# Designing an antibody Fv against an archaeal RNA polymerase

The target is DNA-directed RNA polymerase from Archaea, possibly just one domain of it.

Target sequence: MVKPKVEILEKTKTSINIKITDYKDITLWGALVDKLRDLNAKAIYREENPLLNNLEVFVEVQDGDAVDAIKSCAKALYLDVDNIENQVTKKLK

Starting Fv, numbered sequentially along each chain: VH: EVQLQQSGPELEKPGASVKISCKASGYTFTDYNMNWVKQSNGKSLEWIGNISSYDGSTSYNQKFKGRATLTVDKSSSTAYMQLKSLTSEDSAVYYCARLLLMPGAKDYWGQGTTLTVSS VL: DIQMTQSPASLSASVGETVTITCRASKNIFEFLAWYQQKQGKSPQLLVYNAKNLAEGVPSRFSGSGSGTQFSLKINSLQPEDFGSYYCQHLFNKPYTFGGGTKLEIK

The predicted pose of the binder on its target:
Amino acid sequence: MVKPKVEILEKTKTSINIKITDYKDITLWGALVDKLRDLNAKAIYREENPLLNNLEVFVEVQDGDAVDAIKSCAKALYLDVDNIENQVTKKLK
Amino acid sequence: EVQLQQSGPELEKPGASVKISCKASGYTFTDYNMNWVKQSNGKSLEWIGNISSYDGSTSYNQKFKGRATLTVDKSSSTAYMQLKSLTSEDSAVYYCARLLLMPGAKDYWGQGTTLTVSS
Amino acid sequence: DIQMTQSPASLSASVGETVTITCRASKNIFEFLAWYQQKQGKSPQLLVYNAKNLAEGVPSRFSGSGSGTQFSLKINSLQPEDFGSYYCQHLFNKPYTFGGGTKLEIK
């Protein structure tokens, strides 16, 4: 499976707007946005067209780099998801 | 500047319900999630849950699920926490808060609301 | 749920001393840990985020360290205004649980 394609639509010193194409799991992006909002970042995602599997994500922080916030939250979610996958695999045995 | 102003002290009887408010100012209320924290005996801190001020979606600590209800009113920039079926164990100070991840930003806490439940 | 074990529960020290407070997570939380200070009668206030980074306005005599499951908050050259309570909190996944707290008293 090919990784999602990411395109930077706009970036400022404290914000980033990105477009994701070929992404199949919108639930993970919803979780990312929620975690960003939990931890004091402005974050929104929007499906452009469900038939094209295109998603826009906007993140803005009060200070610093929005990309660092995304990386931090994504790292936490990735590690949590990996644990869930391992538990499901065990159960199916 | 950013302020989270909570409603005043509450005195209640066991079995009653209480609703604590947290009015936000100095920022766009719908841009961030709101967290609620309980402090018992002036020491123990517990995360109750949080709510998106944008779409009202909630997450709860399992300990409080079913008894705590988090809501928001976008038009007044106010978050609410309701506790029902109160017991003396609910006597505590309750905080609303915006927690922090990034450099340069601050966390913001309400001043706390004292709830006393007496038999 | 991830449990946070904080020690000591209370600590007495003199002005000018160096103190260390520790926090242990029951599971790997990587760097996703915050430290708070709470003065009596006040709300908690962030000191350290992501285990090691000082929040804005926090004096450099405070430092955080650790990753994974073991974390420390160090206060060098203790000042009178440093007395109060200190808490760790993990921010890895929900619920975002706190340590039991450390009350720091000045001799």
């Amino acid at each position: 499976m090919v990784k999602p394609k990411v395109e930077i639509l706009e970036k400022t010193k404290t914000s980033i707007n990105i477009k994701i194409t070929d992404y199949k799991d919108i639930t993970l992006w919803g979780a990312l946005v929620d975690k960003l909002r939990d931890l004091n970042a402005k974050a929104i995602y929007r499906e452009e067209n469900p038939l094209l599997n295109n998603l826009e994500v906007f993140v803005e922080v009060q200070d610093g780099d929005a990309v660092d916030a995304i990386k931090s939250c994504a790292k936490a979610l990735y590690l949590d998801v990996d644990n869930i996958e391992n538990q499901v695999t065990k159960k199916l045995k | 500047e950013v302020q989270l102003q909570q409603s005043g002290p509450e005195l209640e009887k066991p079995g009653a319900s209480v609703k604590i408010s947290c009015k936000a100012s100095g920022y766009t209320f719908t841009d961030y999630n709101m967290n609620w924290v309980k402090q018992s005996n002036g020491k123990s801190l517990e995360w109750i849950g949080n709510i998106s001020s944008y779409d009202g979606s909630t997450s709860y600590n399992q300990k409080f699920k079913g008894r705590a209800t988090l809501t928001v009113d976008k038009s007044s920039s106010t978050a609410y926490m309701q506790l029902k079926s109160l017991t003396s164990e609910d006597s505590a100070v309750y905080y609303c808060a915006r927690l922090l991840l990034m450099p340069g930003a601050k966390d913001y806490w309400g001043q706390g609301t004292t709830l006393t439940v007496s038999s | 749920d991830i449990q946070m074990t904080q020690s000591p529960a209370s600590l007495s020290a003199s002005v000018g001393e160096t103190v260390t407070i520790t926090c242990r997570a029951s599971k790997n939380i990587f760097e996703f840990l915050a430290w708070y200070q709470q003065k009596q009668g006040k709300s908690p206030q962030l000191l350290v985020y992501n285990a090691k980074n000082l929040a804005e306005g926090v004096p450099s005599r405070f430092s955080g360290s650790g990753s994974g499951t073991q974390f420390s908050l160090k206060i060098n050259s203790l000042q009178p205004e440093d007395f109060g309570s200190y808490y760790c909190q993990h921010l890895f996944n929900k619920p975002y649980t706190f340590g039991g707290g450390t009350k720091l008293e000045i001799k």

All structures and binding outcomes here are computed predictions, with no affinity measurements behind them.

## 1. VH N33T

Q: What does VH N33T do to affinity for the target?

A: It leaves predicted affinity about where it is. In CDR-H1, N33 hydrogen bonds to target D34, R37 and D38. Threonine keeps only the backbone bond to R37, while resting against R37 and D38. Links from VH T30 and D31 to the target's R37 also go, as does the salt bridge from VL K94 to target D34. New contacts by VH Y54 and M102 may make up the difference. The starting design remains the incumbent, the best so far.

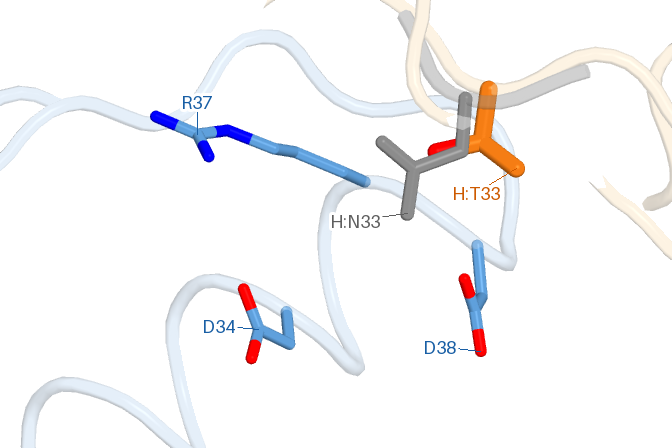
VH N33T beside target D34, R37 and D38, with the old side chain gray, the new one orange and target residues blue. Here and below, any dashes link polar atoms that lie close in one sampled model; the description keeps to bonds found in a majority of the models.

## 2. VH Y108F

Q: Up, down or flat: binding after VH Y108F?

A: Essentially flat, as modelled. This CDR-H3 tyrosine only grazes target N40, and phenylalanine grazes N40 and Q62. The hydroxyl seems to contribute little at the rim of the interface, and the incumbent stays.

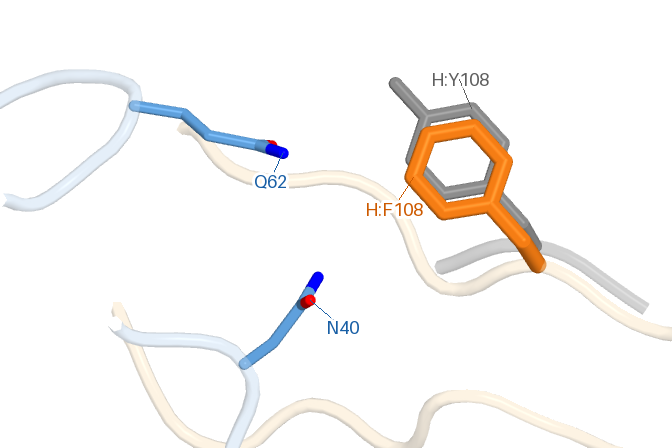
VH Y108F near target N40 and Q62.

## 3. VL Y96G

Q: Does the VL Y96G mutant bind less or more avidly than the incumbent?

A: Less avidly, by prediction. Y96 in CDR-L3 hydrogen bonds to target K35 and D38 and lies against D38. Glycine removes both ring and hydroxyl, which probably leaves a gap, but the mutant's placement is too uncertain to say which contacts survive. Tyrosine is kept.

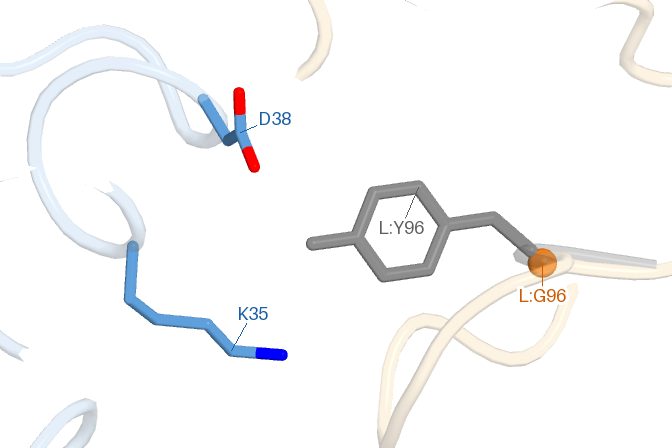
VL Y96G with target K35 and D38.

## 4. VH S53P

Q: Would VH S53P bind the target better or worse than the incumbent?

A: Better, in the model. S53 in CDR-H2 only brushes target R37, and proline makes no consistent contact. The surroundings change: VH Y54 settles against R37, while VH T30, D31 and N33 give up hydrogen bonds to it. Proline restricts the backbone and may hold the loop in a useful shape, although the contacts alone do not explain the gain. This mutant becomes the incumbent.

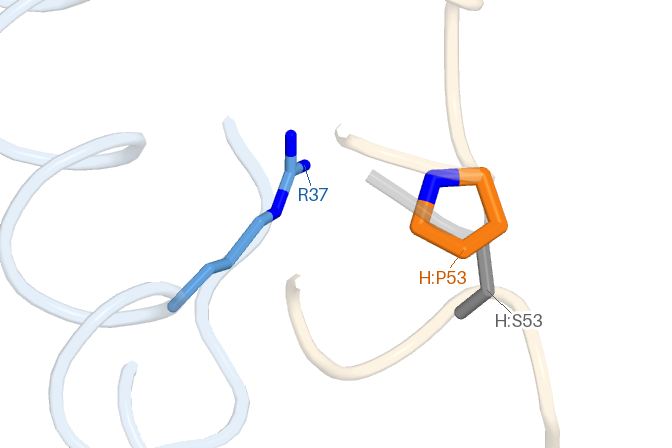
VH S53P near target R37.

## 5. VH M102L

Q: How does VH M102L affect affinity?

A: It raises predicted affinity. Both side chains reach from CDR-H3 to the nonpolar target residues L39 and A69, and with leucine present, VH Y54 also meets target I44. Branched and less flexible than methionine, leucine may fill this hydrophobic site with less loss of freedom. The incumbent is now VH S53P + VH M102L.

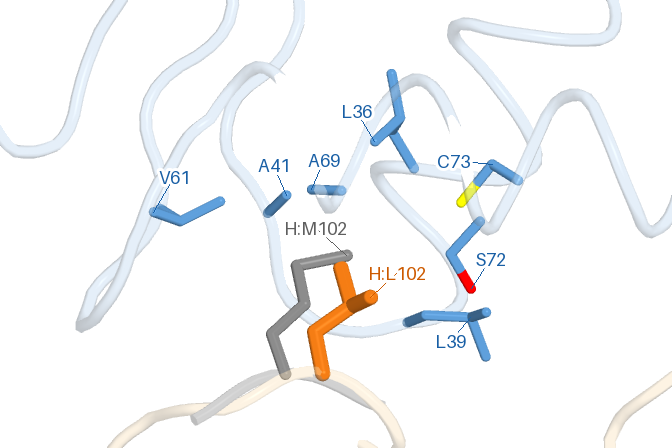
VH M102L among target residues including L36, L39, A41 and A69.

## 6. VH G104N

Q: After VH G104N, is binding up, down or flat?

A: Sharply down, by prediction. G104 in CDR-H3 skims target Q62 and D63, whereas asparagine presses against D63, so closer contact does not account for the loss. Glycine can adopt backbone angles that are costly for other residues and needs almost no room, either of which may matter here. The substitution is dropped.

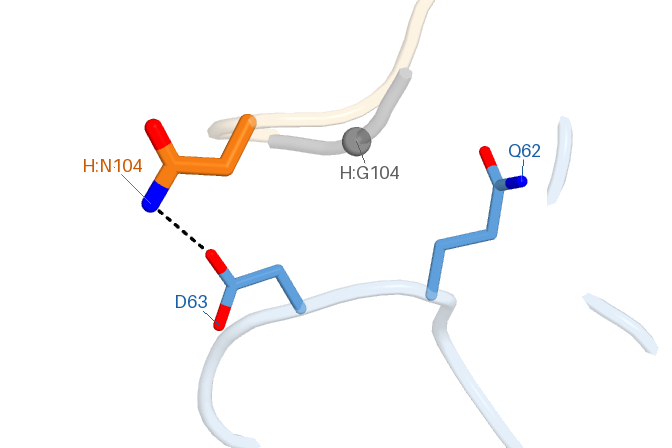
VH G104N next to target Q62 and D63.

## 7. VH N33E

Q: Is the VH N33E mutant a more or less avid binder than the incumbent?

A: It is predicted to be far less avid. The incumbent's N33 hydrogen bonds to target D34 and D38 and to the backbone of R37. The mutant cannot be placed reliably, so its contacts are unknown. A longer, negative side chain would plausibly clash with those aspartates, a problem that the short, neutral threonine avoids. Asparagine stays.

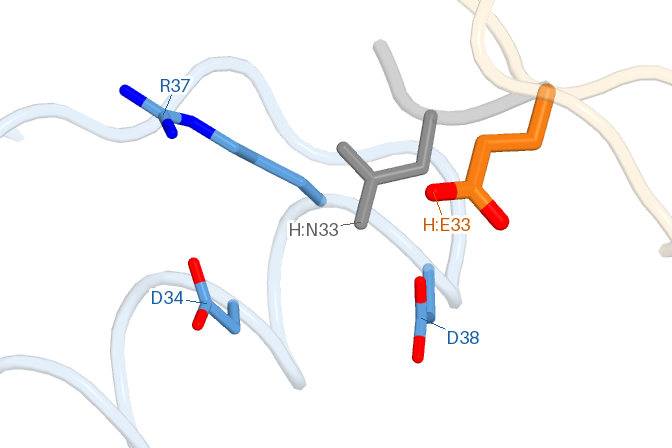
VH N33E with target D34, R37 and D38.

## 8. VL K94Y

Q: Would VL K94Y do better or worse than the incumbent?

A: Worse, in computed binding. K94 in CDR-L3 forms salt bridges with target D34 and D38. Tyrosine reaches the same residues through hydrogen bonds but carries no charge. This acidic patch appears to prefer a positive partner, and lysine is retained.

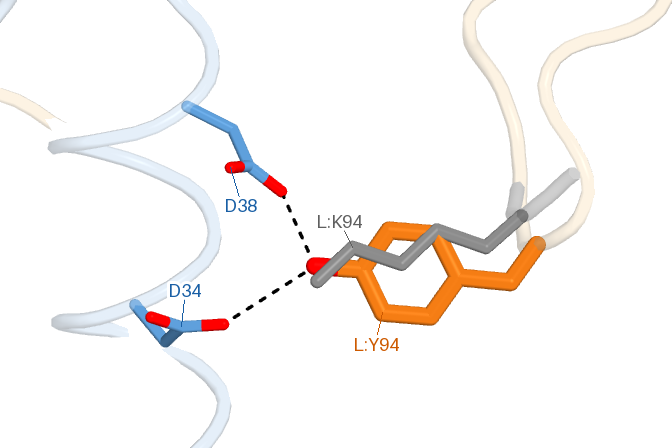
VL K94Y facing target D34 and D38.

## 9. VH G104D

Q: What happens to affinity with VH G104D?

A: Predicted affinity falls. Where glycine skims target Q62 and D63, aspartate only skims D63. VL F32 gains contact with target K75, and VH Y54 loses target I44. Repulsion from D63 is a tempting explanation, but neutral asparagine fares even worse. A need for glycine's small size or backbone freedom fits both mutants, and the incumbent keeps it.

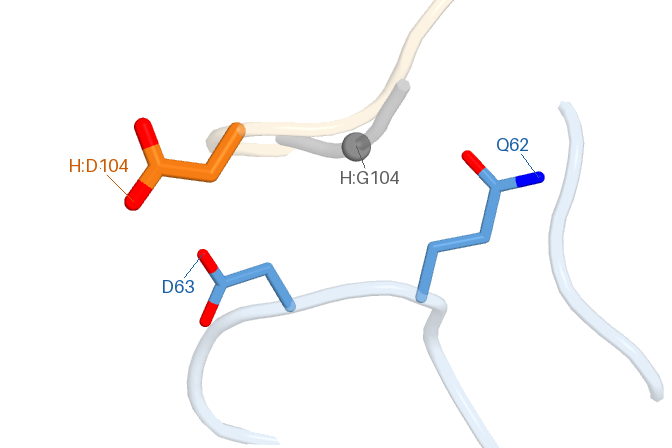
VH G104D next to target Q62 and D63.

## 10. VH L99M

Q: Up, down or flat: where does VH L99M take binding?

A: Down, according to the model. Leucine and methionine alike make only glancing contact with target D38, L39 and N40, so the contacts offer no explanation. Leucine may help support CDR-H3 from within the antibody. It stays in place.

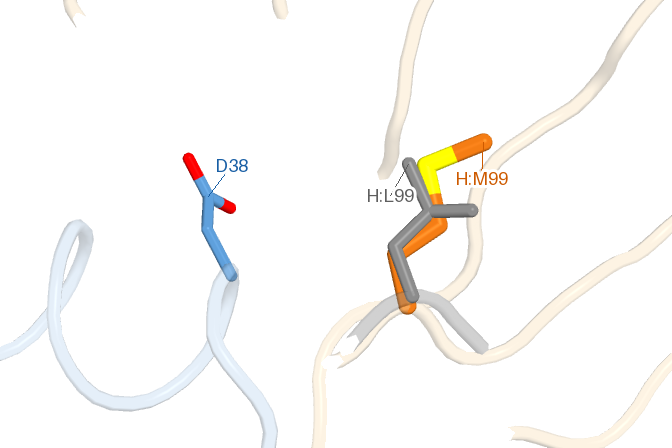
VH L99M near target D38.

## 11. VL Y96F

Q: Does VL Y96F hold the target less or more avidly than the incumbent?

A: Less avidly, as computed. Phenylalanine still lies against target D38, but without a hydroxyl it loses the hydrogen bonds to K35 and D38. A new contact between VL F32 and target L39 does not appear to compensate. The ring alone seems insufficient, so tyrosine remains.

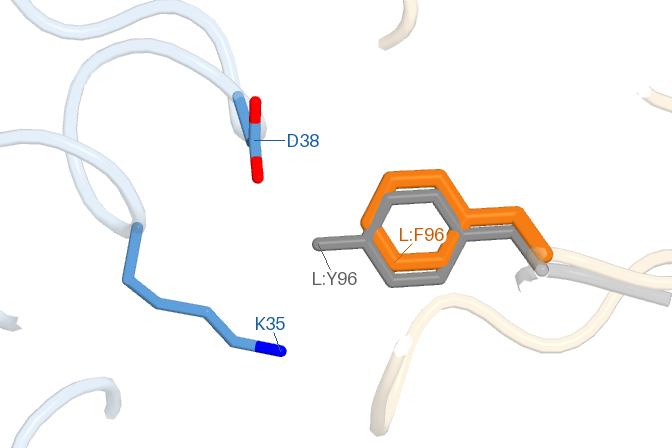
VL Y96F with target K35 and D38.

## 12. VL F30D

Q: Would the VL F30D mutant bind better or worse than the incumbent?

A: Better, by prediction. F30 in CDR-L1 rests on target L79. Aspartate keeps that contact and also reaches target K75, forming a salt bridge that probably drives the gain. Elsewhere, VH L101 and L102 form backbone hydrogen bonds with target L39 and VL F32 meets the same residue, while VL Y96 loses its bond to target K35. The incumbent becomes VH S53P + VH M102L + VL F30D.

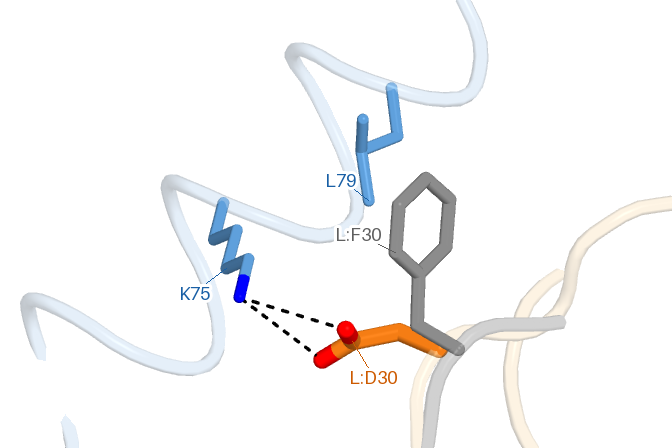
VL F30D beside target K75 and L79.

## 13. VL Y96E

Q: What does VL Y96E do to affinity?

A: It reduces predicted affinity. Tyrosine's hydrogen bond and snug contact with target D38 give way to a negative charge close to that aspartate. VH N33 also loses its bonds to the target backbone at D34 and R37, and VH L101 loses its bond to target L39. Like glycine and phenylalanine, glutamate lacks a ring bearing a hydrogen bond donor, and it probably adds repulsion. The incumbent is unchanged.

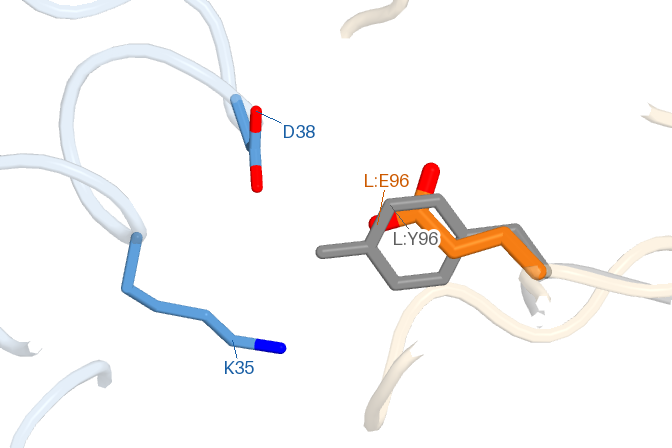
VL Y96E with target K35 and D38.

## 14. VH L102E

Q: Is binding up, down or flat with VH L102E?

A: Down, as modelled. Glutamate still touches target A69 but loses both the side-chain contact and the backbone hydrogen bond with L39. VH N33 gains contact with target D38 and VH K106 bonds to target N40, apparently without offsetting this. A charge is likely costly in a nonpolar site that accommodates methionine and favors leucine. L102 is kept.

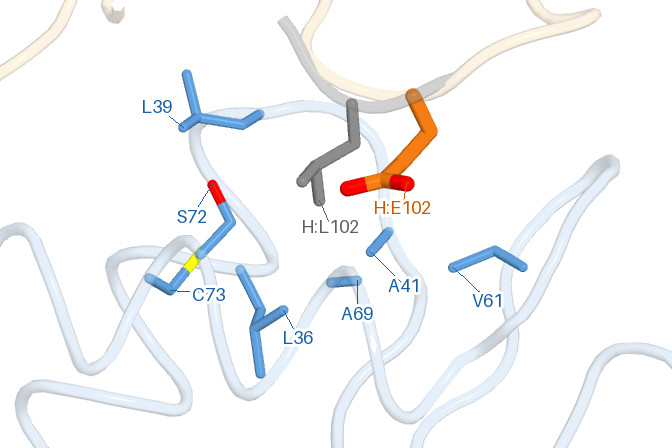
VH L102E among target residues including L36, L39, A41 and A69.

## 15. VH L100Q

Q: Does the VH L100Q mutant bind more or less avidly than the incumbent?

A: About equally avidly, in the prediction. Glutamine keeps this CDR-H3 position against target N40 and adds a hydrogen bond to it. VH T30, D31 and N33 regain their bonds to target R37, but VH L102 loses its backbone bond to target L39 and VL F32 leaves target S72. The gains and losses may roughly cancel, and the incumbent stands.

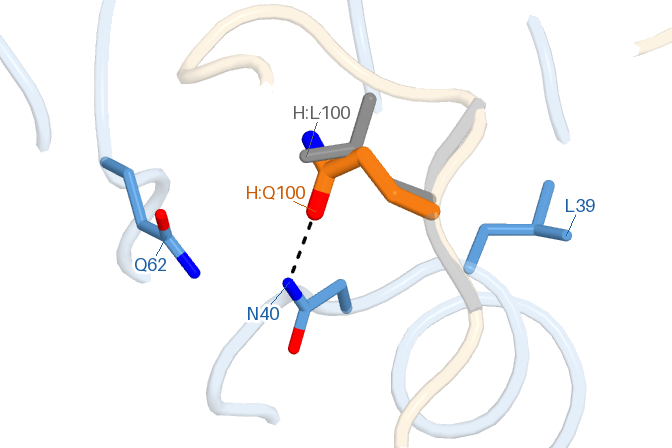
VH L100Q near target L39, N40 and Q62.

## The final design and what the target favors

The best design overall is VH S53P + VH M102L + VL F30D. It is predicted to bind far better than the starting Fv, and its interface is modelled with confidence.

Final sequence: VH: EVQLQQSGPELEKPGASVKISCKASGYTFTDYNMNWVKQSNGKSLEWIGNISPYDGSTSYNQKFKGRATLTVDKSSSTAYMQLKSLTSEDSAVYYCARLLLLPGAKDYWGQGTTLTVSS VL: DIQMTQSPASLSASVGETVTITCRASKNIDEFLAWYQQKQGKSPQLLVYNAKNLAEGVPSRFSGSGSGTQFSLKINSLQPEDFGSYYCQHLFNKPYTFGGGTKLEIK

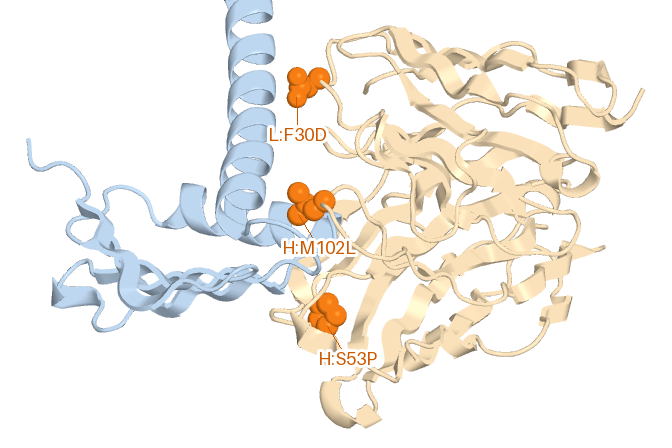
The final complex, with the target pale blue, the Fv pale orange and side chains that differ from the start as orange spheres.

At the target's acidic D34 and D38, the predictions favor a positive charge at VL 94, tyrosine with its hydroxyl at VL 96, and a short, neutral side chain at VH 33, either asparagine or threonine. At the nonpolar patch around target L39 and A69, they favor leucine at VH 102. Near target K75, they prefer aspartate to phenylalanine at VL 30.

Other modelled contacts, not tested by substitution, complete the interface. VH D31 pairs with target K42, VH R98 bonds to target N40, and VH Y54 lies against target R37 and I44. VL F32 and F92 cover the target helix around A76, and VL N93 bonds to target D80.

Residues with little direct contact matter too, perhaps through loop shape: the predictions favor proline at VH 53, leucine at VH 99 and glycine at VH 104, while tolerating VH L100Q and VH Y108F. They argue against negative charge facing target D34 and D38, a carboxylate in the nonpolar patch, and an added side chain at VH 104.